User: The target is the alpha-L-arabinofuranosidase B arabinose-binding domain-containing protein from Streptomyces.

Target sequence: MSDYFQWPARLRSLNYPDRLIRHRLFEAFVDPDLSRKPEWRDSNFWLVPGLADQRLYSIQAVTPSSKFYLRHQGWRVKLQELPASDGQFAKDATFELTPPLKTDAIGNGGLSFRSLNFPSRYLRHRNFELWLDAFEDSDIYRQDASFRLAESALAP

Starting minibinder: VKFPDEELERIARAAVRRYYPRATDQQVAYPTRIVASVFRAADDYTEQQVIGAVKGLRDSIFAGRAALSR

Predicted complex (target, then binder):
Amino acid sequence: MSDYFQWPARLRSLNYPDRLIRHRLFEAFVDPDLSRKPEWRDSNFWLVPGLADQRLYSIQAVTPSSKFYLRHQGWRVKLQELPASDGQFAKDATFELTPPLKTDAIGNGGLSFRSLNFPSRYLRHRNFELWLDAFEDSDIYRQDASFRLAESALAP
Amino acid sequence: VKFPDEELERIARAAVRRYYPRATDQQVAYPTRIVASVFRAADDYTEQQVIGAVKGLRDSIFAGRAALSR
């Protein structure tokens, strides 16, 4: 079985295709693609079996030694090291991959991320910060919450 | 239509192999799982949309491999 040893990927914004999800100072942003060495680790993630539900996904950052995951906290998406045990962390860090909320992108590889523990909320960018916001049926929300997987800046 | 999960996976995997005939089994597995997961969450879709999603994913994930080779 090789599903868990895929090379990492980047998460490109649908409506800002020059921008990728990345972390800096333990917060998540949608920032311009800066494929320079100091930043190549910050925008690379694995989509791994979800910490709270292995049929779903967690978003694991590429880091040298410790395991770090994107999780929501106070609706802000943050990067946090996996605690020794914490069922709440695991739920906060688990997402369902869904059809893109910008629905016409489904046939072109778009996707959205729905929270496991708050299923009316999706990952979306807001002022280029990554938040977990309640769904709004607007074109802006739908675009902001839609992403595509992009090539990793790293070799596995 | 909404296919059973097993059939959706087979459709997605076949599409990945069709579009990426030189991909290793490991390279096939990841995009298959991602596409299947997305469509598993959909209420209704067509096989053509699954195939198109694989092509779009190739443009996003595998484009760098081709660009690096060129």

Advisor: All structures and binding outcomes here are computer predictions, not measurements.

User: The first trial is I34->R. Binder I34 rests against target L47, Y57, L97 and L149. What happens?

Advisor: The modelled interface deteriorates sharply, and the binder cannot be placed reliably. This greasy patch probably cannot accommodate a buried charge. The starting design stays.

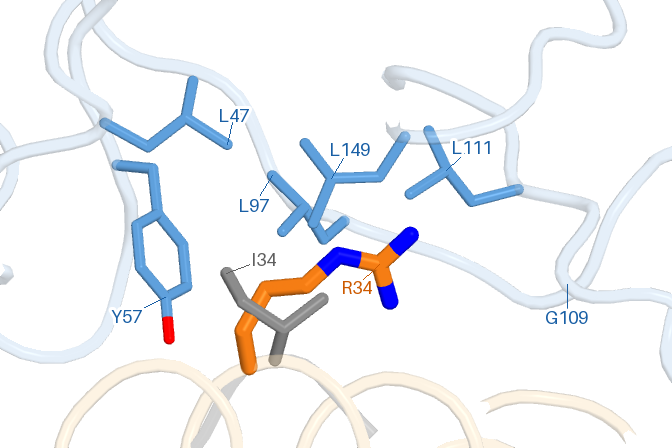
I34->R near target L47, Y57, L97 and L149, with the old side chain gray, the new one orange and target residues blue. These views use one predicted model apiece and draw its polar contacts as dashes; the text goes by what most predictions agree on, which may be fewer bonds.

User: What about P31->M with L68->R? Neither binder residue has a steady contact.

Advisor: The modelled interface improves, making this the best design so far. The contacts don't explain it: M31 finds no steady partner, and R68 approaches the like-charged target R10. Removing a helical proline may help, but neither mutation is isolated.

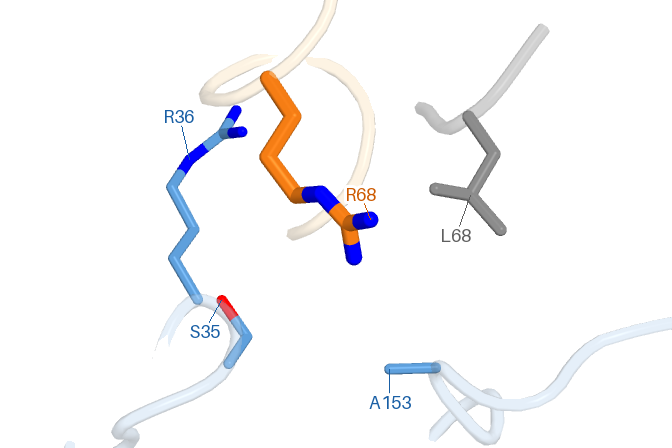
L68->R near target S35, R36 and A153, with the old binder overlaid on the new pose.

User: Next come F39->L and A42->R. Binder F39 lies against target I106, while A42 grazes P99.

Advisor: A large deterioration follows, with no trustworthy binding pose. Either mutation could be responsible, and both are dropped.

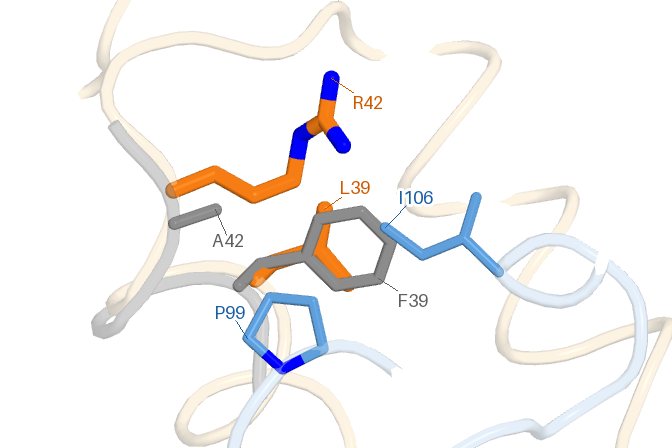
F39->L and A42->R near target P99 and I106.

User: And F39->L alone, at that contact with target I106?

Advisor: The modelled interface again deteriorates badly, so F39 stays. Leucine hardly reaches I106, the binder shifts, and its A53 loses a backbone hydrogen bond to target G107. The larger ring seems to hold the pose.

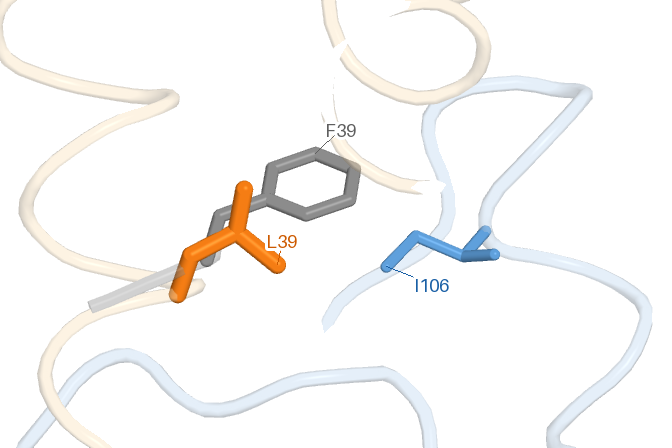
F39->L beside target I106.

User: How about Y30->L with I34->Q? Binder Y30 touches target F5 and W7 and hydrogen-bonds to the W7 and L47 backbones. I34 meets L47, L97 and L149.

Advisor: The modelled interface deteriorates, and neither is kept. L30 retains only target W7, and Q34 only L149. Losing the hydroxyl and putting an amide in a hydrophobic patch could both contribute.

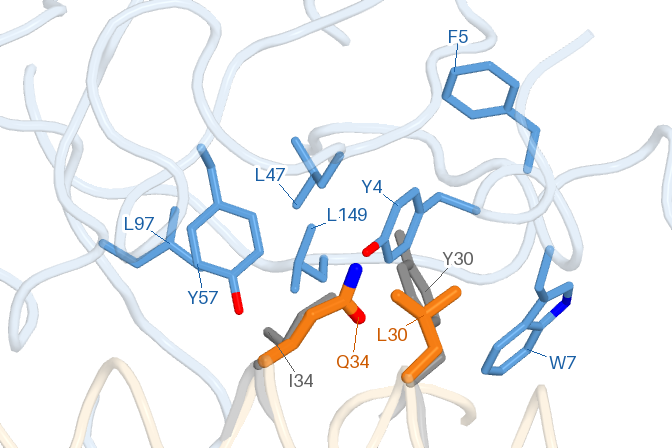
Y30->L and I34->Q near target F5, W7, L47, L97 and L149.

User: Now R33->Y with S60->K? Binder R33 hydrogen-bonds to target Y57 and the Q54 backbone. S60 brushes R12, R148, L149 and A150.

Advisor: This pair is dropped after a steep deterioration. The pose moves, with Y33 against target M1 and Y57 and K60 just reaching E151 and S152. The lost hydrogen bonds or lysine's length may be to blame.

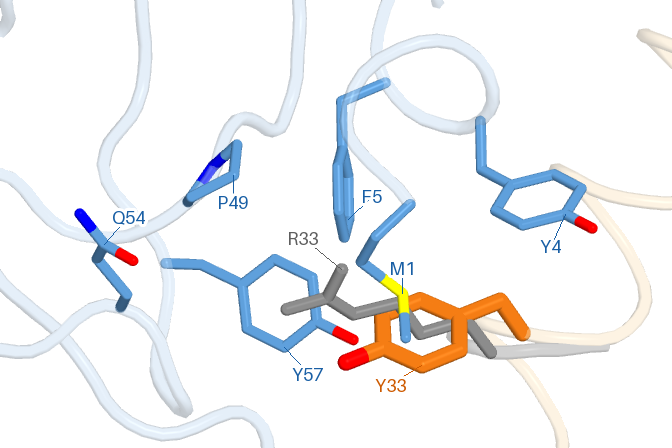
R33->Y near target M1, Q54 and Y57.

User: What do S37->M and A53->N do? Binder S37 hydrogen-bonds to target Y57 and touches L97. A53 has its backbone bond to G107.

Advisor: The modelled interface deteriorates greatly, so both are discarded. M37 contacts target L56, Y57 and L97, and N53 bonds to the I106 and G110 backbones, but both original hydrogen bonds vanish. One or both sites may need a small residue.

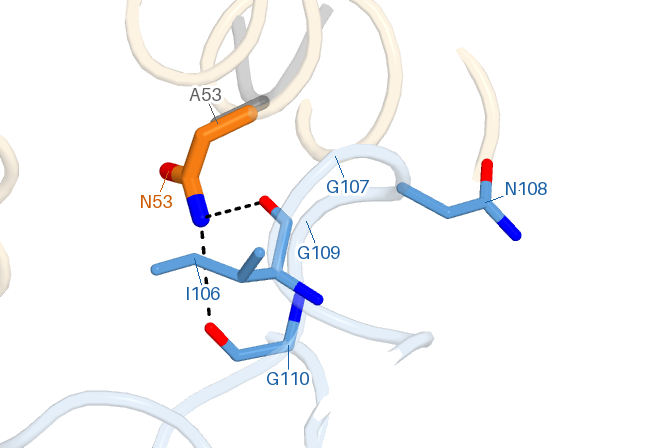
A53->N beside the target loop from I106 to G110.

User: And I61->G? This binder loop residue leans on target A150 and E151.

Advisor: The modelled interface improves, giving a new best design so far. Glycine only skims those residues, but binder F62 gains target A9, S60 settles against R148, and R68 leaves R10. A more flexible loop may let its neighbours fit better.

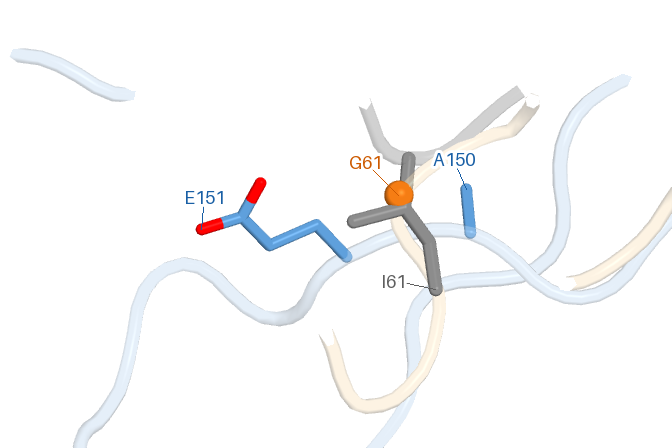
I61->G beside target A150 and E151.

User: Binder Q49 sits against target I106 and G107. Does Q49->N matter?

Advisor: The modelled interface is essentially unchanged, and Q49 stays. The shorter amide makes only faint contact with both, suggesting that close packing here is optional.

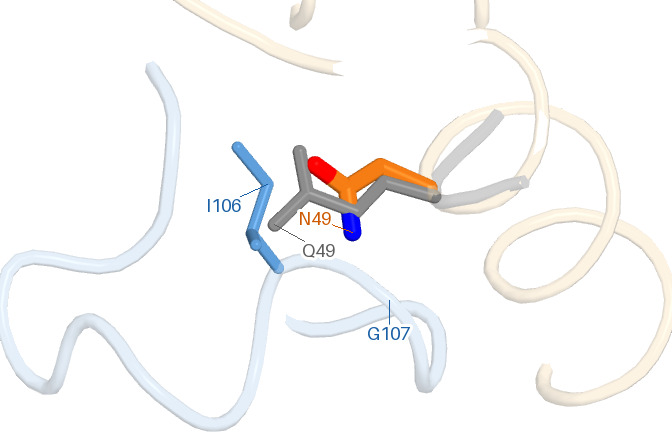
Q49->N beside target I106 and G107.

User: What about A63->G with S69->E? Binder A63 touches target W7, and S69 has no steady partner.

Advisor: Together they improve the modelled interface and join the best design so far. G63 grazes target W7 and A155, while E69 stays free. Elsewhere, binder Y20 gains W7, and Q26 and Q27 engage Q6. That broader contact may explain the gain, though neither mutation can be credited alone.

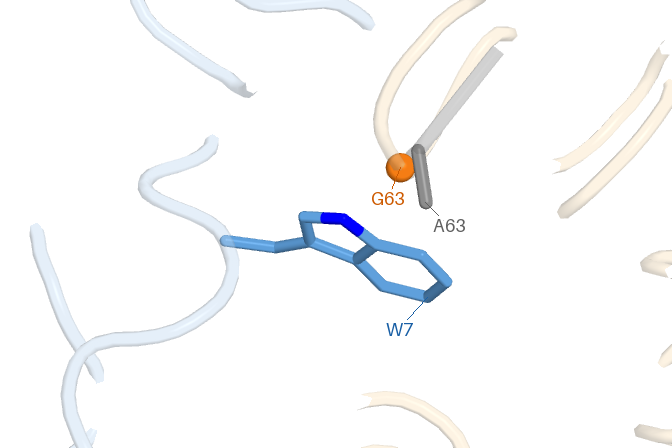
A63->G beside target W7.

User: Next is S60->A. Binder S60 touches target R148, hydrogen-bonds to the L149 backbone and pairs backbones with E151.

Advisor: There is no real change, so serine remains. Alanine loses the bond to target L149 but keeps the other contacts, so the hydroxyl looks dispensable.

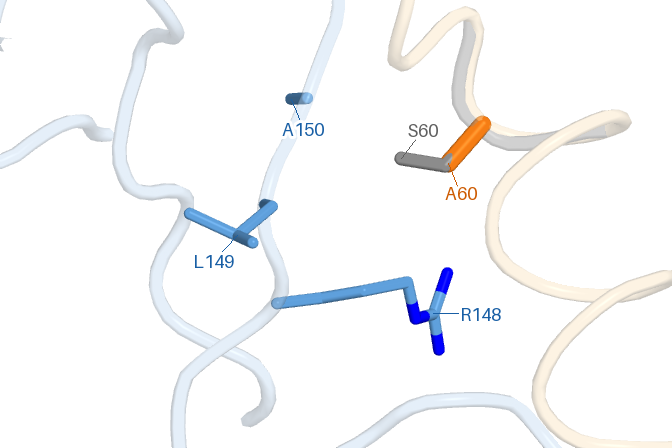
S60->A near target R148, L149 and A150.

User: And A42->G, where the binder's alanine lightly meets target P99 and I106?

Advisor: The modelled interface holds level, and A42 is retained. Glycine still brushes target P99, so the methyl group probably adds little.

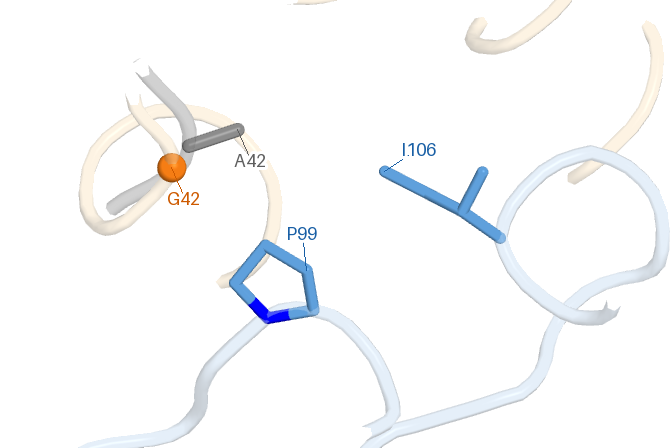
A42->G near target P99 and I106.

User: How do A41->V and R65->N fare? Binder A41 contacts target T98, and R65 forms a salt bridge with E151.

Advisor: They make little difference and aren't adopted. V41 spreads across target E96, T98 and P99, while N65 trades the salt bridge for a backbone bond to P156. Gains and losses may cancel.

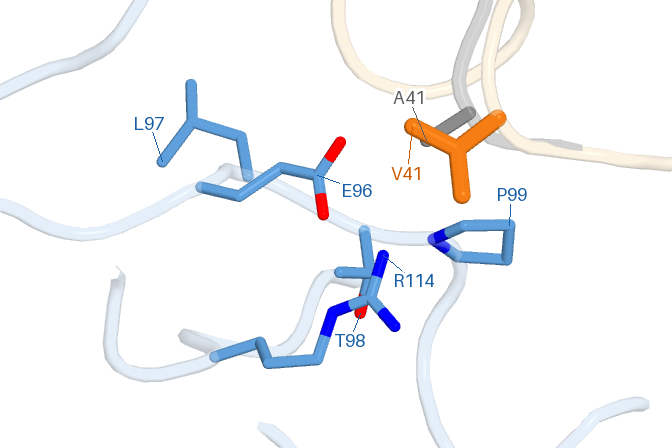
A41->V near target E96, T98 and P99.

User: Now V38->Y with Q49->L? Binder V38 nestles against target L97, T98 and L111, and Q49 against I106 and G107.

Advisor: The modelled interface deteriorates severely, and neither carries forward. Y38 loses target T98, L49 scarcely reaches I106, and binder S37 parts from Y57. The bulky ring may displace the helix, though L49 could contribute.

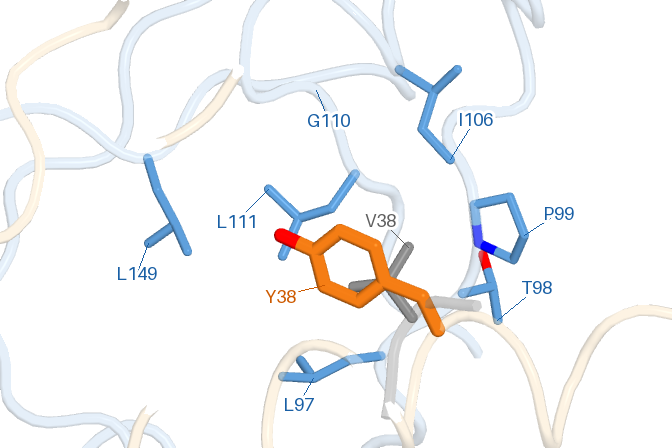
V38->Y near target L97, T98 and L111.

User: What about A67->G? Binder A67 touches target W7.

Advisor: The result is about even, so A67 stays. Glycine loses the contact, but binder A66 picks up target W7, possibly compensating.

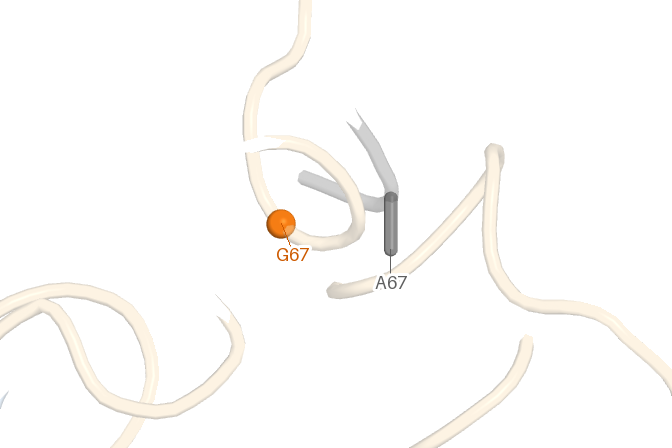
A67->G with the old binder overlaid on the new pose and no target residue close enough to draw.

User: And G56->Y? Binder G56 only skirts target N108 and R148.

Advisor: The modelled interface deteriorates, so glycine is kept. Tyrosine contacts both and hydrogen-bonds to target R148, but binder L57 and S60 lose their hold on R148. The ring probably crowds them away.

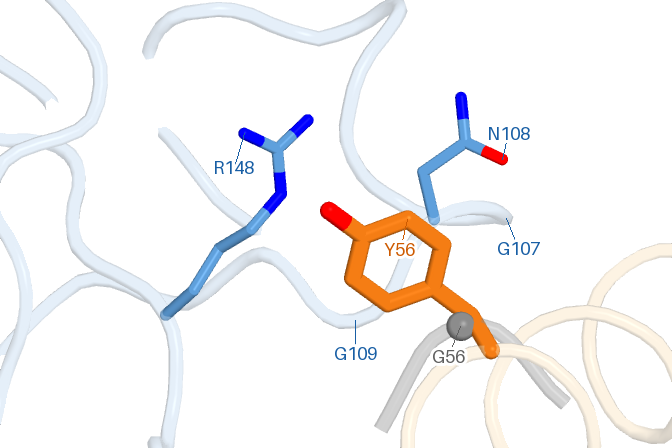
G56->Y near target N108 and R148.

User: What does A41->P do at the binder's contact with target T98?

Advisor: The modelled interface stays much the same, and alanine remains. Proline touches target P99 instead, perhaps tolerated because it sits at the helix's end.

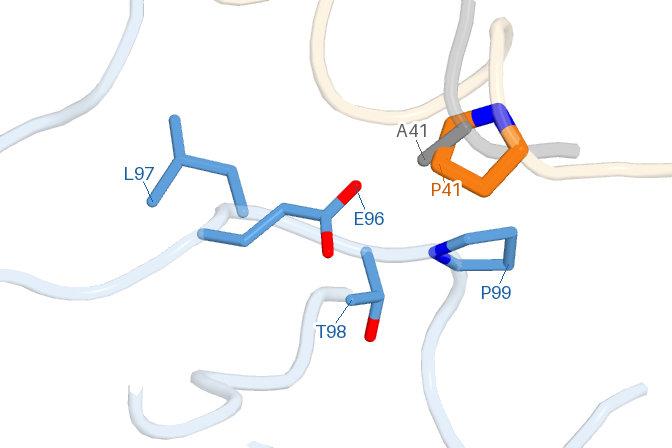
A41->P near target T98 and P99.

User: Which design is best overall, and what does this target want?

Advisor: The best carries P31->M, I61->G, A63->G, L68->R and S69->E. Its modelled interface is confidently predicted and greatly improved over the start.

Final sequence: VKFPDEELERIARAAVRRYYPRATDQQVAYMTRIVASVFRAADDYTEQQVIGAVKGLRDSGFGGRAARER

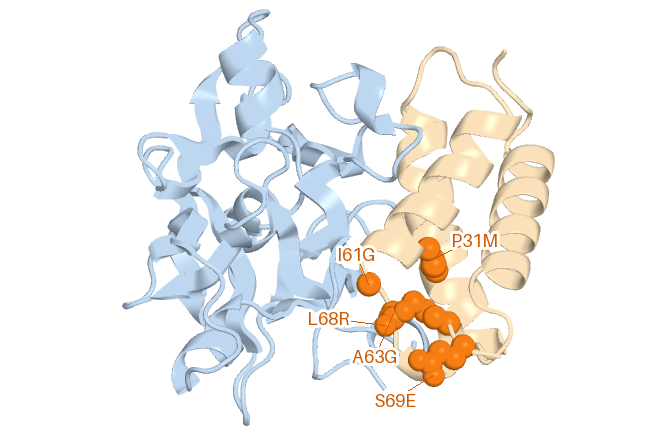
The final complex, with the target pale blue, the binder pale orange and side chains that differ from the start as orange spheres.

The predictions favor a hydrophobic centre, with binder I34 against target L47, Y57 and L149, and the F39 ring against I106. They also support keeping compact V38 against target L97 and L111, Y30 bonded to the L47 backbone, R33 and S37 bonded to Y57, and A53 close to G107, although these positions were changed only in pairs.

Target W7 and Q6 offer further surface, with binder Y20, Y30, M31 and F62 gathering around W7, and Q26 bonding to Q6. Small residues suit the stretch facing the target's C-terminal end: glycine at binder positions 56 and 61, and serine or alanine at 60. Binder positions 41, 42, 49 and 67 tolerate the modest changes tried.

The predictions argue against a charge at binder position 34, shrinking F39 to leucine, and adding bulk at 56, where new contacts come at the expense of existing ones.